Interviewer: The target is a STAS/SEC14 domain-containing protein from Asticcacaulis sp. AC460.

Its sequence: MSLVSVTVDETRRLITVRLIGNEPGQVYVDQALANYDRIDQPWRYNRLIDLRQYRGFMALSEIEQVGRYWAKRMVGRIERPRIALLTRDPLAHARIRSVGAMFTDIHFRAFKSRREAMDWLAEMEAAV

The starting minibinder: MLKKEDEEKRREKLEKLAKAAVEVMRSESDEAYKKYMKAMDDVLELFGDDGDEAFELFYKIFEKKLKEYRKER

Here is the predicted structure of the unmutated complex.
Amino acid sequence: MSLVSVTVDETRRLITVRLIGNEPGQVYVDQALANYDRIDQPWRYNRLIDLRQYRGFMALSEIEQVGRYWAKRMVGRIERPRIALLTRDPLAHARIRSVGAMFTDIHFRAFKSRREAMDWLAEMEAAV
Amino acid sequence: MLKKEDEEKRREKLEKLAKAAVEVMRSESDEAYKKYMKAMDDVLELFGDDGDEAFELFYKIFEKKLKEYRKER
């Protein structure tokens, strides 16, 4: 059905985004952004990006599209959400480190373990 | 099964995987990614039940190669 599954946990103030399959990266960008548009005030939520069932590759230009989307949505916002990527792929972990500067208004980290990701997302927000 | 010969094969495959990973970082191309995925399959097949060790060793080799790549920029 959908290649991107988005759920909102109001108790944890958490948006969970699951990518499934190996379609072109633009498909995932389009579906993710459409889902974010349906969430009221999405900048108020942390995000868990679950890549464990994702076998595709997201090009840098596609990552930049997501970054530009959030840069626009974050204009004037004081929130600094945490974004956890959940994957065992060492290349993905390295790419996060490499592109981290592109996401200067959010905290962006990769995790191998869902429990570690959830623990980090539940911490009090670090001072900006 | 000689330990030396097995270690050499594992190192060779990990080196190939790490080179492929640097090429993905450099080129951002689907073809580089497909080569990376194939190299990853080869590593996991060779390591068998030692998959967690393979990831740990890959991390170390890849981080070193990526750091060297960035110094040449």
């Amino acid at each position: 059905m959908s290649l991107v599954s988005v759920t909102v946990d109001e108790t944890r103030r958490l948006i969970t985004v699951r990518l499934i399959g190996n379609e072109p990266g633009q498909v995932y960008v389009d579906q993710a952004l459409a889902n974010y548009d349906r969430i009221d005030q999405p900048w108020r939520y942390n995000r868990l990006i679950d890549l464990r069932q994702y076998r595709g590759f997201m090009a840098l230009s596609e990552i930049e599209q997501v970054g530009r989307y959030w840069a626009k949505r974050m204009v004037g916002r004081i929130e600094r959400p945490r974004i956890a990527l959940l994957t065992r792929d060492p290349l993905a972990h390295a790419r996060i480190r490499s592109v981290g500067a592109m996401f200067t208004d959010i905290h962006f980290r990769a995790f191998k373990s869902r429990r570690e990701a959830m623990d980090w997302l539940a911490e009090m927000e670090a001072a900006v | 099964m000689l330990k030396k010969e097995d270690e050499e094969k594992r190192r060779e495959k990990l080196e190939k995987l790490a080179k492929a990973a640097v090429e993905v970082m450099r080129s951002e191309s689907d073809e580089a990614y497909k080569k990376y995925m194939k190299a990853m399959d080869d590593v996991l097949e060779l390591f068998g039940d030692d998959g967690d060790e393979a990831f740990e060793l890959f991390y170390k080799i890849f981080e070193k190669k990526l750091k060297e790549y960035r110094k040449e920029r």

All structures here are predicted, and the verdicts on binding come from scoring their interfaces, not from measurement.

What does V24I do in the binder's first helix?

Designer: It ranks worse than the start. Valine rests against the target's F57 and L91, whereas with isoleucine the binder cannot be placed reliably. The spot may be too snug for an extra carbon.

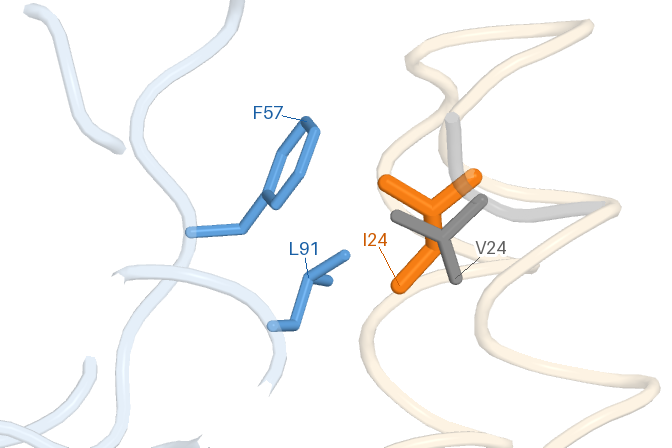
V24I beside target F57 and L91, with the old side chain gray, the new one orange and target residues blue. Throughout, dashed lines are the polar contacts of just the one model drawn; only those that persist from model to model count as bonds in the text.

Interviewer: And F62M, in the third helix?

Designer: Predicted affinity falls. Phenylalanine lies against target L91 and A94, but methionine only grazes A94, and binder M25 loses target R95. A flexible chain probably covers this nonpolar patch less well than a broad ring.

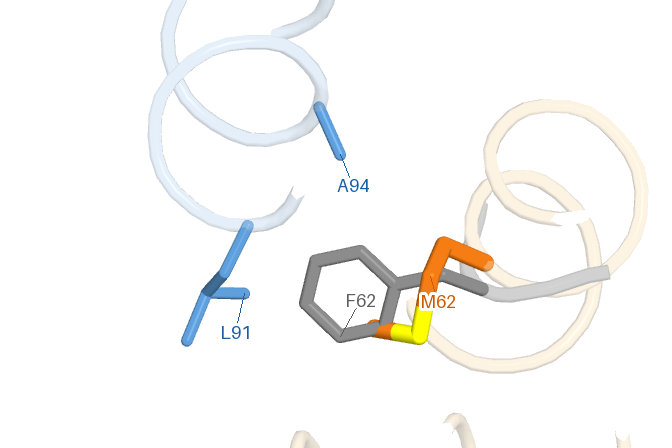
F62M with target L91 and A94.

Interviewer: What about A21H, in the first helix?

Designer: That design is inferior by the score. Alanine just brushes target L91, and histidine leaves the docking uncertain. There may be little room for a ring.

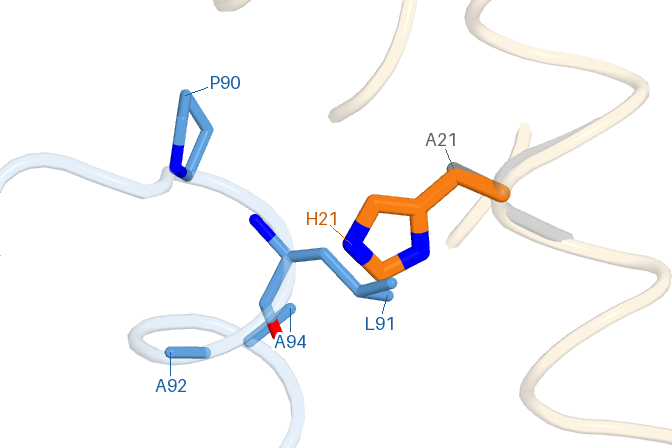
A21H near target P90, L91 and A94.

Interviewer: How does V24Y fare?

Designer: It ranks far worse. Valine's fit against target F57 and L91 gives way to an unreliable pose. Tyrosine is much larger than isoleucine and costs more, which suggests crowding.

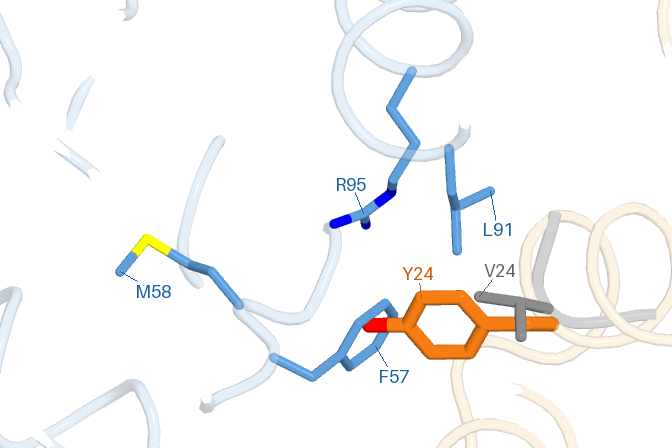
V24Y with target F57, L91 and R95.

Interviewer: What happens with R70G, near the binder's C-terminus?

Designer: The ranking hardly moves, so the start remains the running best. Neither arginine nor glycine keeps a consistent contact with the target here, so there seems little to lose.

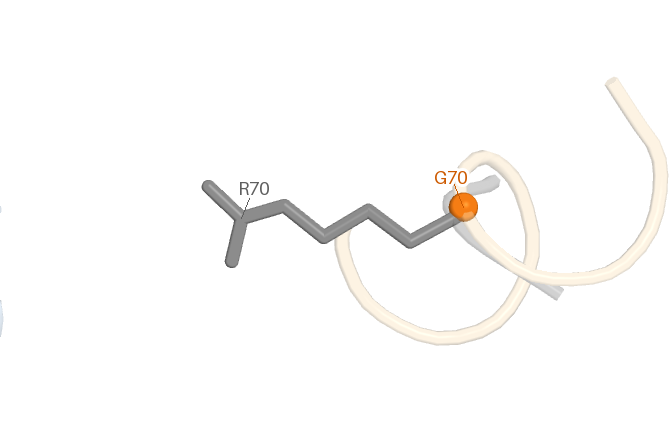
R70G, with no target residue close enough to draw.

Interviewer: And F55V, in the third helix?

Designer: It is predicted to boost binding and becomes the running best. Valine meets target P90 as phenylalanine does, and binder Y33 now also reaches target L91. Perhaps the smaller hydrophobic side chain lets the surfaces settle together.

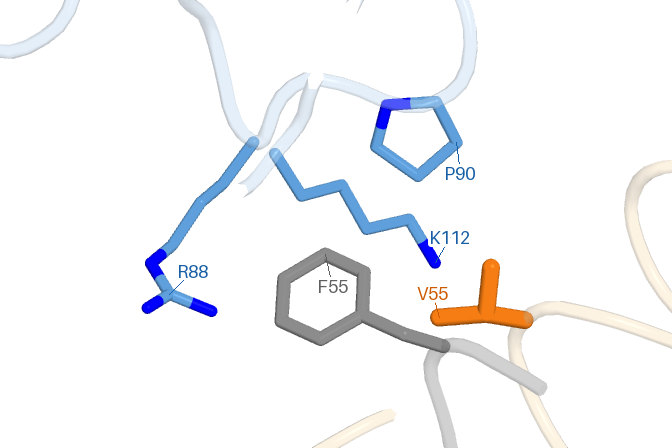
F55V with target R88, P90 and K112.

Interviewer: With V55 in place, what does A21I do?

Designer: Predicted affinity falls sharply. Alanine's light touch on target L91 is replaced by a complex with no dependable arrangement. Both polar histidine and nonpolar isoleucine do harm, so size is the likely problem.

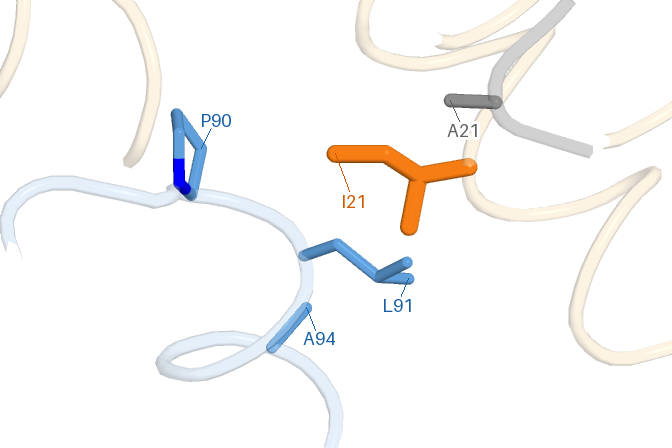
A21I near target P90, L91 and A94.

Interviewer: How about R70K?

Designer: It scores about level with the running best and is not kept. In this background arginine hydrogen-bonds to target S98, while lysine only skims it. That bond apparently contributes little.

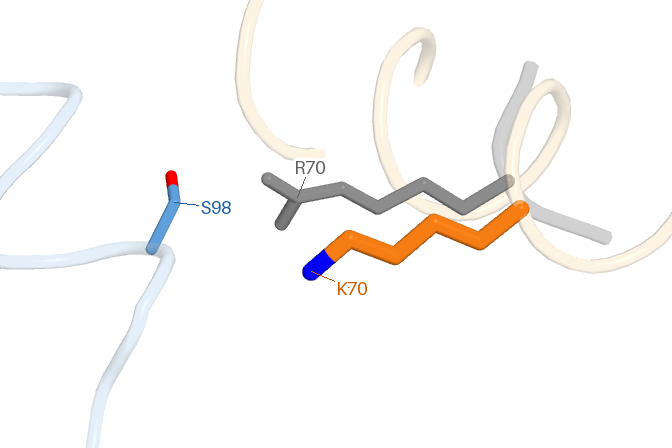
R70K beside target S98.

Interviewer: What comes of E28M, in the loop after the first helix?

Designer: The design is far inferior by the score. Glutamate lies against target F57 and A59 and hydrogen-bonds to the backbone of L60. With methionine, no trustworthy pose emerges. It has similar reach but no carboxylate, so that polar tip may matter.

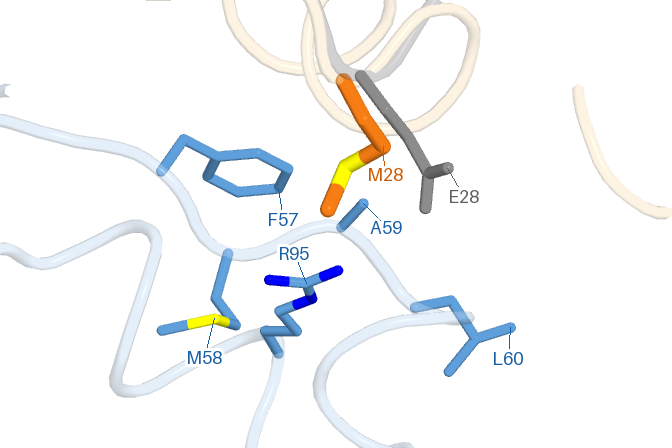
E28M with target F57, A59, L60 and R95.

Interviewer: And F62L?

Designer: It is predicted to diminish binding. Leucine only brushes target L91 and A94, which phenylalanine covers, and binder Y33 loses L91. As with methionine, being hydrophobic seems insufficient without the ring's breadth.

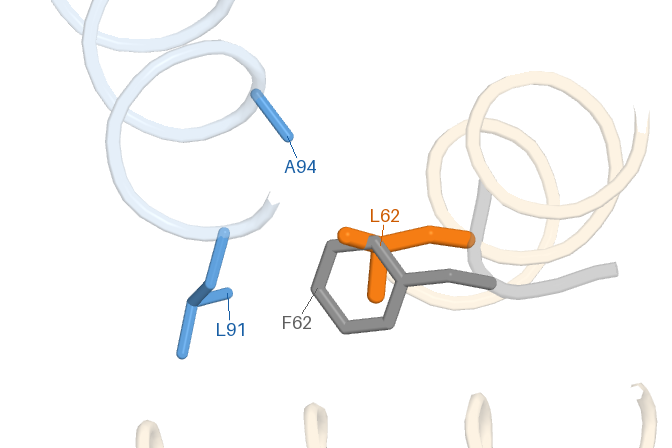
F62L with target L91 and A94.

Interviewer: Where does V24L land?

Designer: It ranks worse. Leucine keeps target F57 but loses L91, and the interface shifts. Binder Y33 trades target D89 and L91 for a hydrogen bond to the R55 backbone, and binder Y59 leaves target P90. Binder A21 and M40 gain contact with target L91 and D89, respectively, apparently without compensating. Valine seems the better fit.

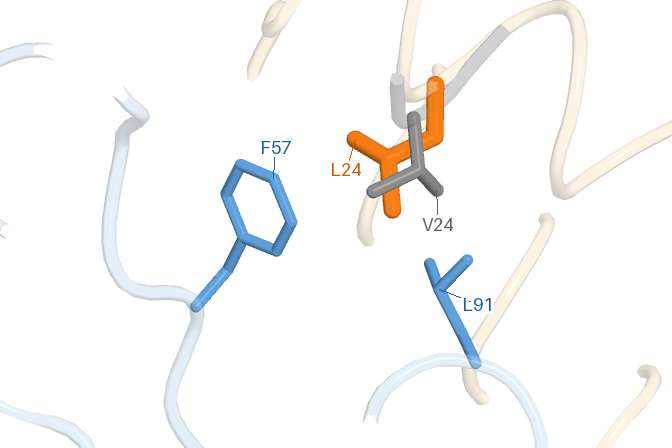
V24L with target F57 and L91.

Interviewer: What does Y33N do in the second helix?

Designer: Predicted affinity is essentially unchanged, and the mutation is not kept. Tyrosine contacts target G56, F57 and L91 and hydrogen-bonds to D89. Asparagine retains F57 and bonds to the target's R55 backbone, while binder D41 gains a salt bridge with R55. Gains and losses may cancel.

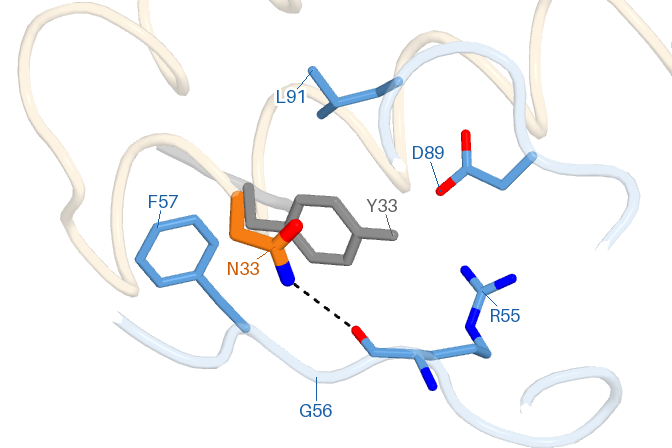
Y33N with target R55, G56, F57, D89 and L91.

Interviewer: And E28T?

Designer: It ranks far worse. The binder's placement becomes doubtful, so glutamate's contacts with target F57, A59 and L60 have no clear replacement. Threonine is polar but short and neutral. Together with methionine, it suggests that this position needs an acidic group with some reach.

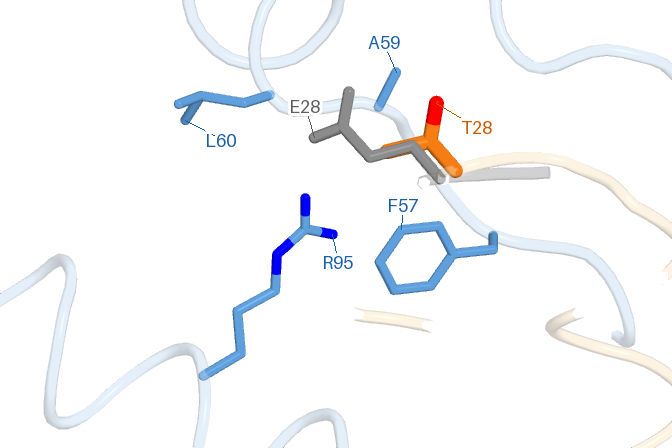
E28T with target F57, A59, L60 and R95.

Interviewer: What about Y36I, in the second helix?

Designer: Predicted affinity drops steeply. Tyrosine lies against target D89 and L91, hydrogen-bonding to D89 and the L91 backbone. Isoleucine has neither ring nor hydroxyl, and no convincing complex is predicted.

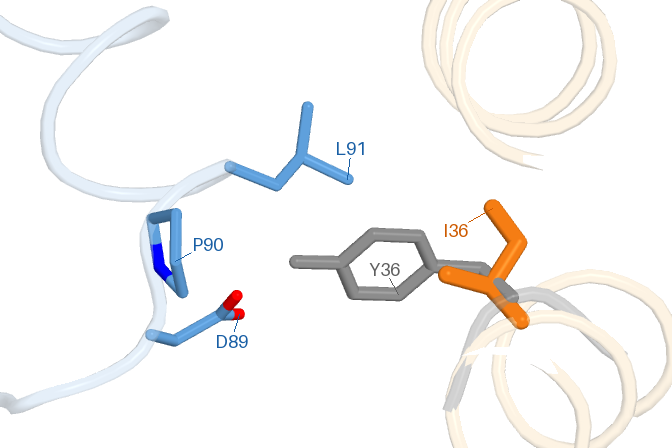
Y36I with target D89, P90 and L91.

Interviewer: And Y36F?

Designer: This too is far inferior by the score, with an uncertain pose. Phenylalanine keeps the ring and removes only the hydroxyl, which points to tyrosine's hydrogen bonding around target D89 as an anchor.

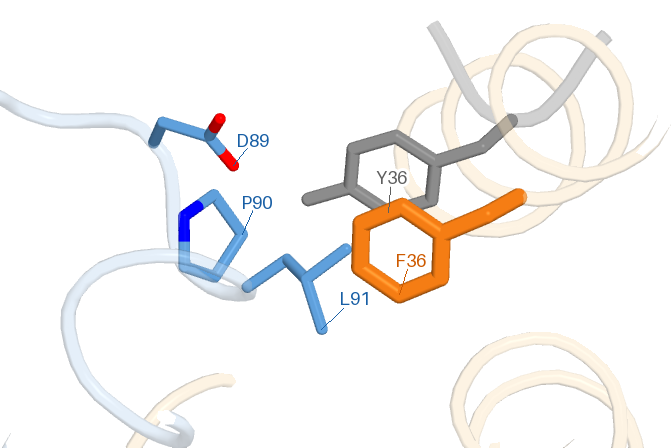
Y36F with target D89, P90 and L91.

Interviewer: How does Y33H compare?

Designer: It ranks far better and joins V55 in the running best. Histidine keeps target G56 and F57 but gives up D89 and L91. Binder M25 gains target A94, binder F62 gains P90, and binder D41 forms a salt bridge with R55. Meanwhile, binder E28 loses target A59 and L60, and binder Y36 loses its bond to the L91 backbone.

Asparagine brings the same salt bridge with no benefit, so that alone cannot explain the gain. A compact ring may preserve the fit against the target's loop while letting the helices seat better, though the contacts leave the size of the effect unexplained.

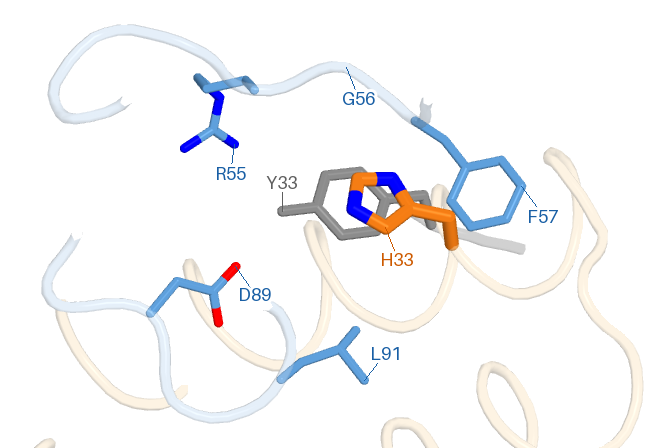
Y33H with target R55, G56, F57, D89 and L91.

Interviewer: What does Y59E do in the third helix?

Designer: Predicted affinity rises, making this the running best. Tyrosine touches target P90, H93 and K112, with a hydrogen bond to H93. Glutamate gives up H93, keeps P90 and forms a salt bridge with K112. Pairing with the lysine's positive charge plausibly outweighs the loss.

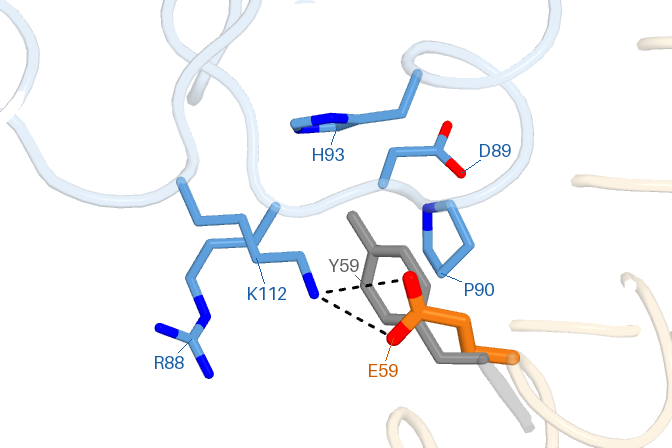
Y59E with target P90, H93 and K112.

Interviewer: And D30E, in the second helix?

Designer: The score is much the same, so D30 stays. The longer glutamate rests against target F57, which aspartate only grazes, but the added contact brings no evident benefit.

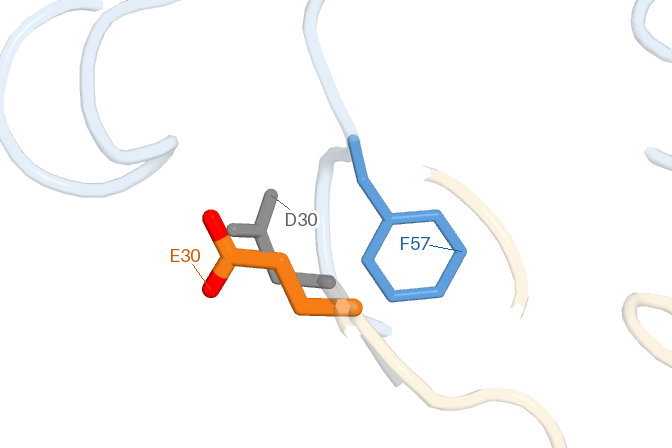
D30E beside target F57.

Interviewer: What happens with M25Y, in the first helix?

Designer: It is predicted to diminish binding. Methionine contacts target L91, A94 and R95. Tyrosine keeps A94 and R95 and hydrogen-bonds to S98, but loses L91, while binder R70 loses its own bond to S98. The trade seems to sacrifice useful hydrophobic contact merely to change the serine's partner.

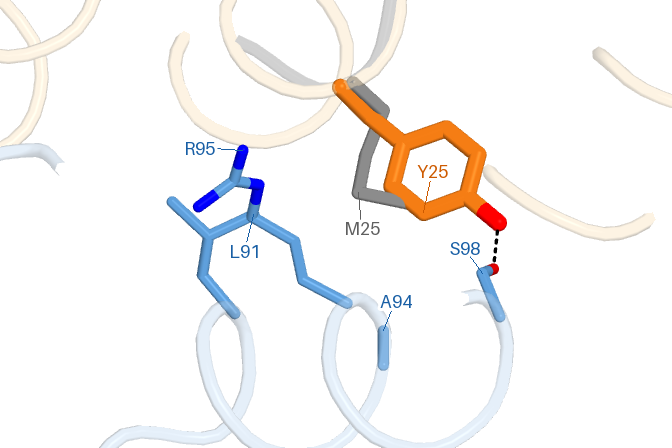
M25Y with target L91, A94, R95 and S98.

Interviewer: Which design is best overall?

Designer: The one carrying F55V, Y33H and Y59E. It ranks far better than the start, and its interface is predicted with confidence.

Its sequence: MLKKEDEEKRREKLEKLAKAAVEVMRSESDEAHKKYMKAMDDVLELFGDDGDEAVELFEKIFEKKLKEYRKER

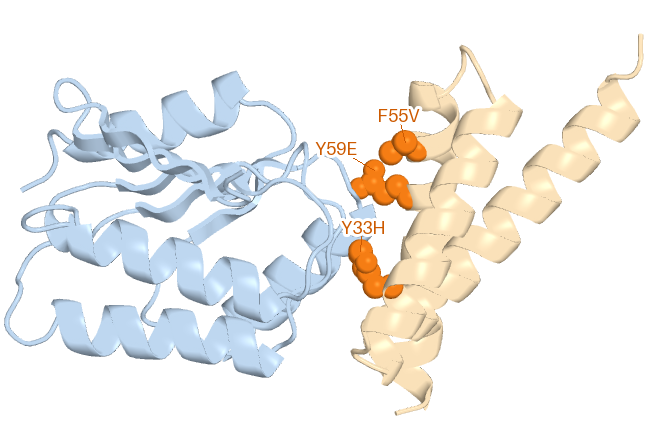
The final complex, with the target pale blue, the binder pale orange and side chains that differ from the start as orange spheres.

Interviewer: What does this target want from a binder?

Designer: The predictions favor closely fitted nonpolar contact with target F57, P90, L91 and A94. On the binder, that means small alanine at 21, valine at 24 and 55, flexible methionine at 25 and a broad phenylalanine at 62. Binder F58 also meets target P90, though it is never varied.

Among the binder's polar positions, they favor tyrosine at 36 for its hydrogen bond to target D89, histidine at 33 against G56 and F57, and glutamate at 28 and 59. In the final model, those glutamates pair with target R95 and K112. Binder D41, D52 and E63 likewise pair with target R55, R88 and R97, but their individual worth is untested.

The predictions argue against adding bulk at binder positions 21, 24 and 25, removing the ring at 62, and losing the hydroxyl at 36 or the carboxylate at 28. Positions 30 and 70 tolerate the mutations tried, so an extra contact there need not improve predicted binding.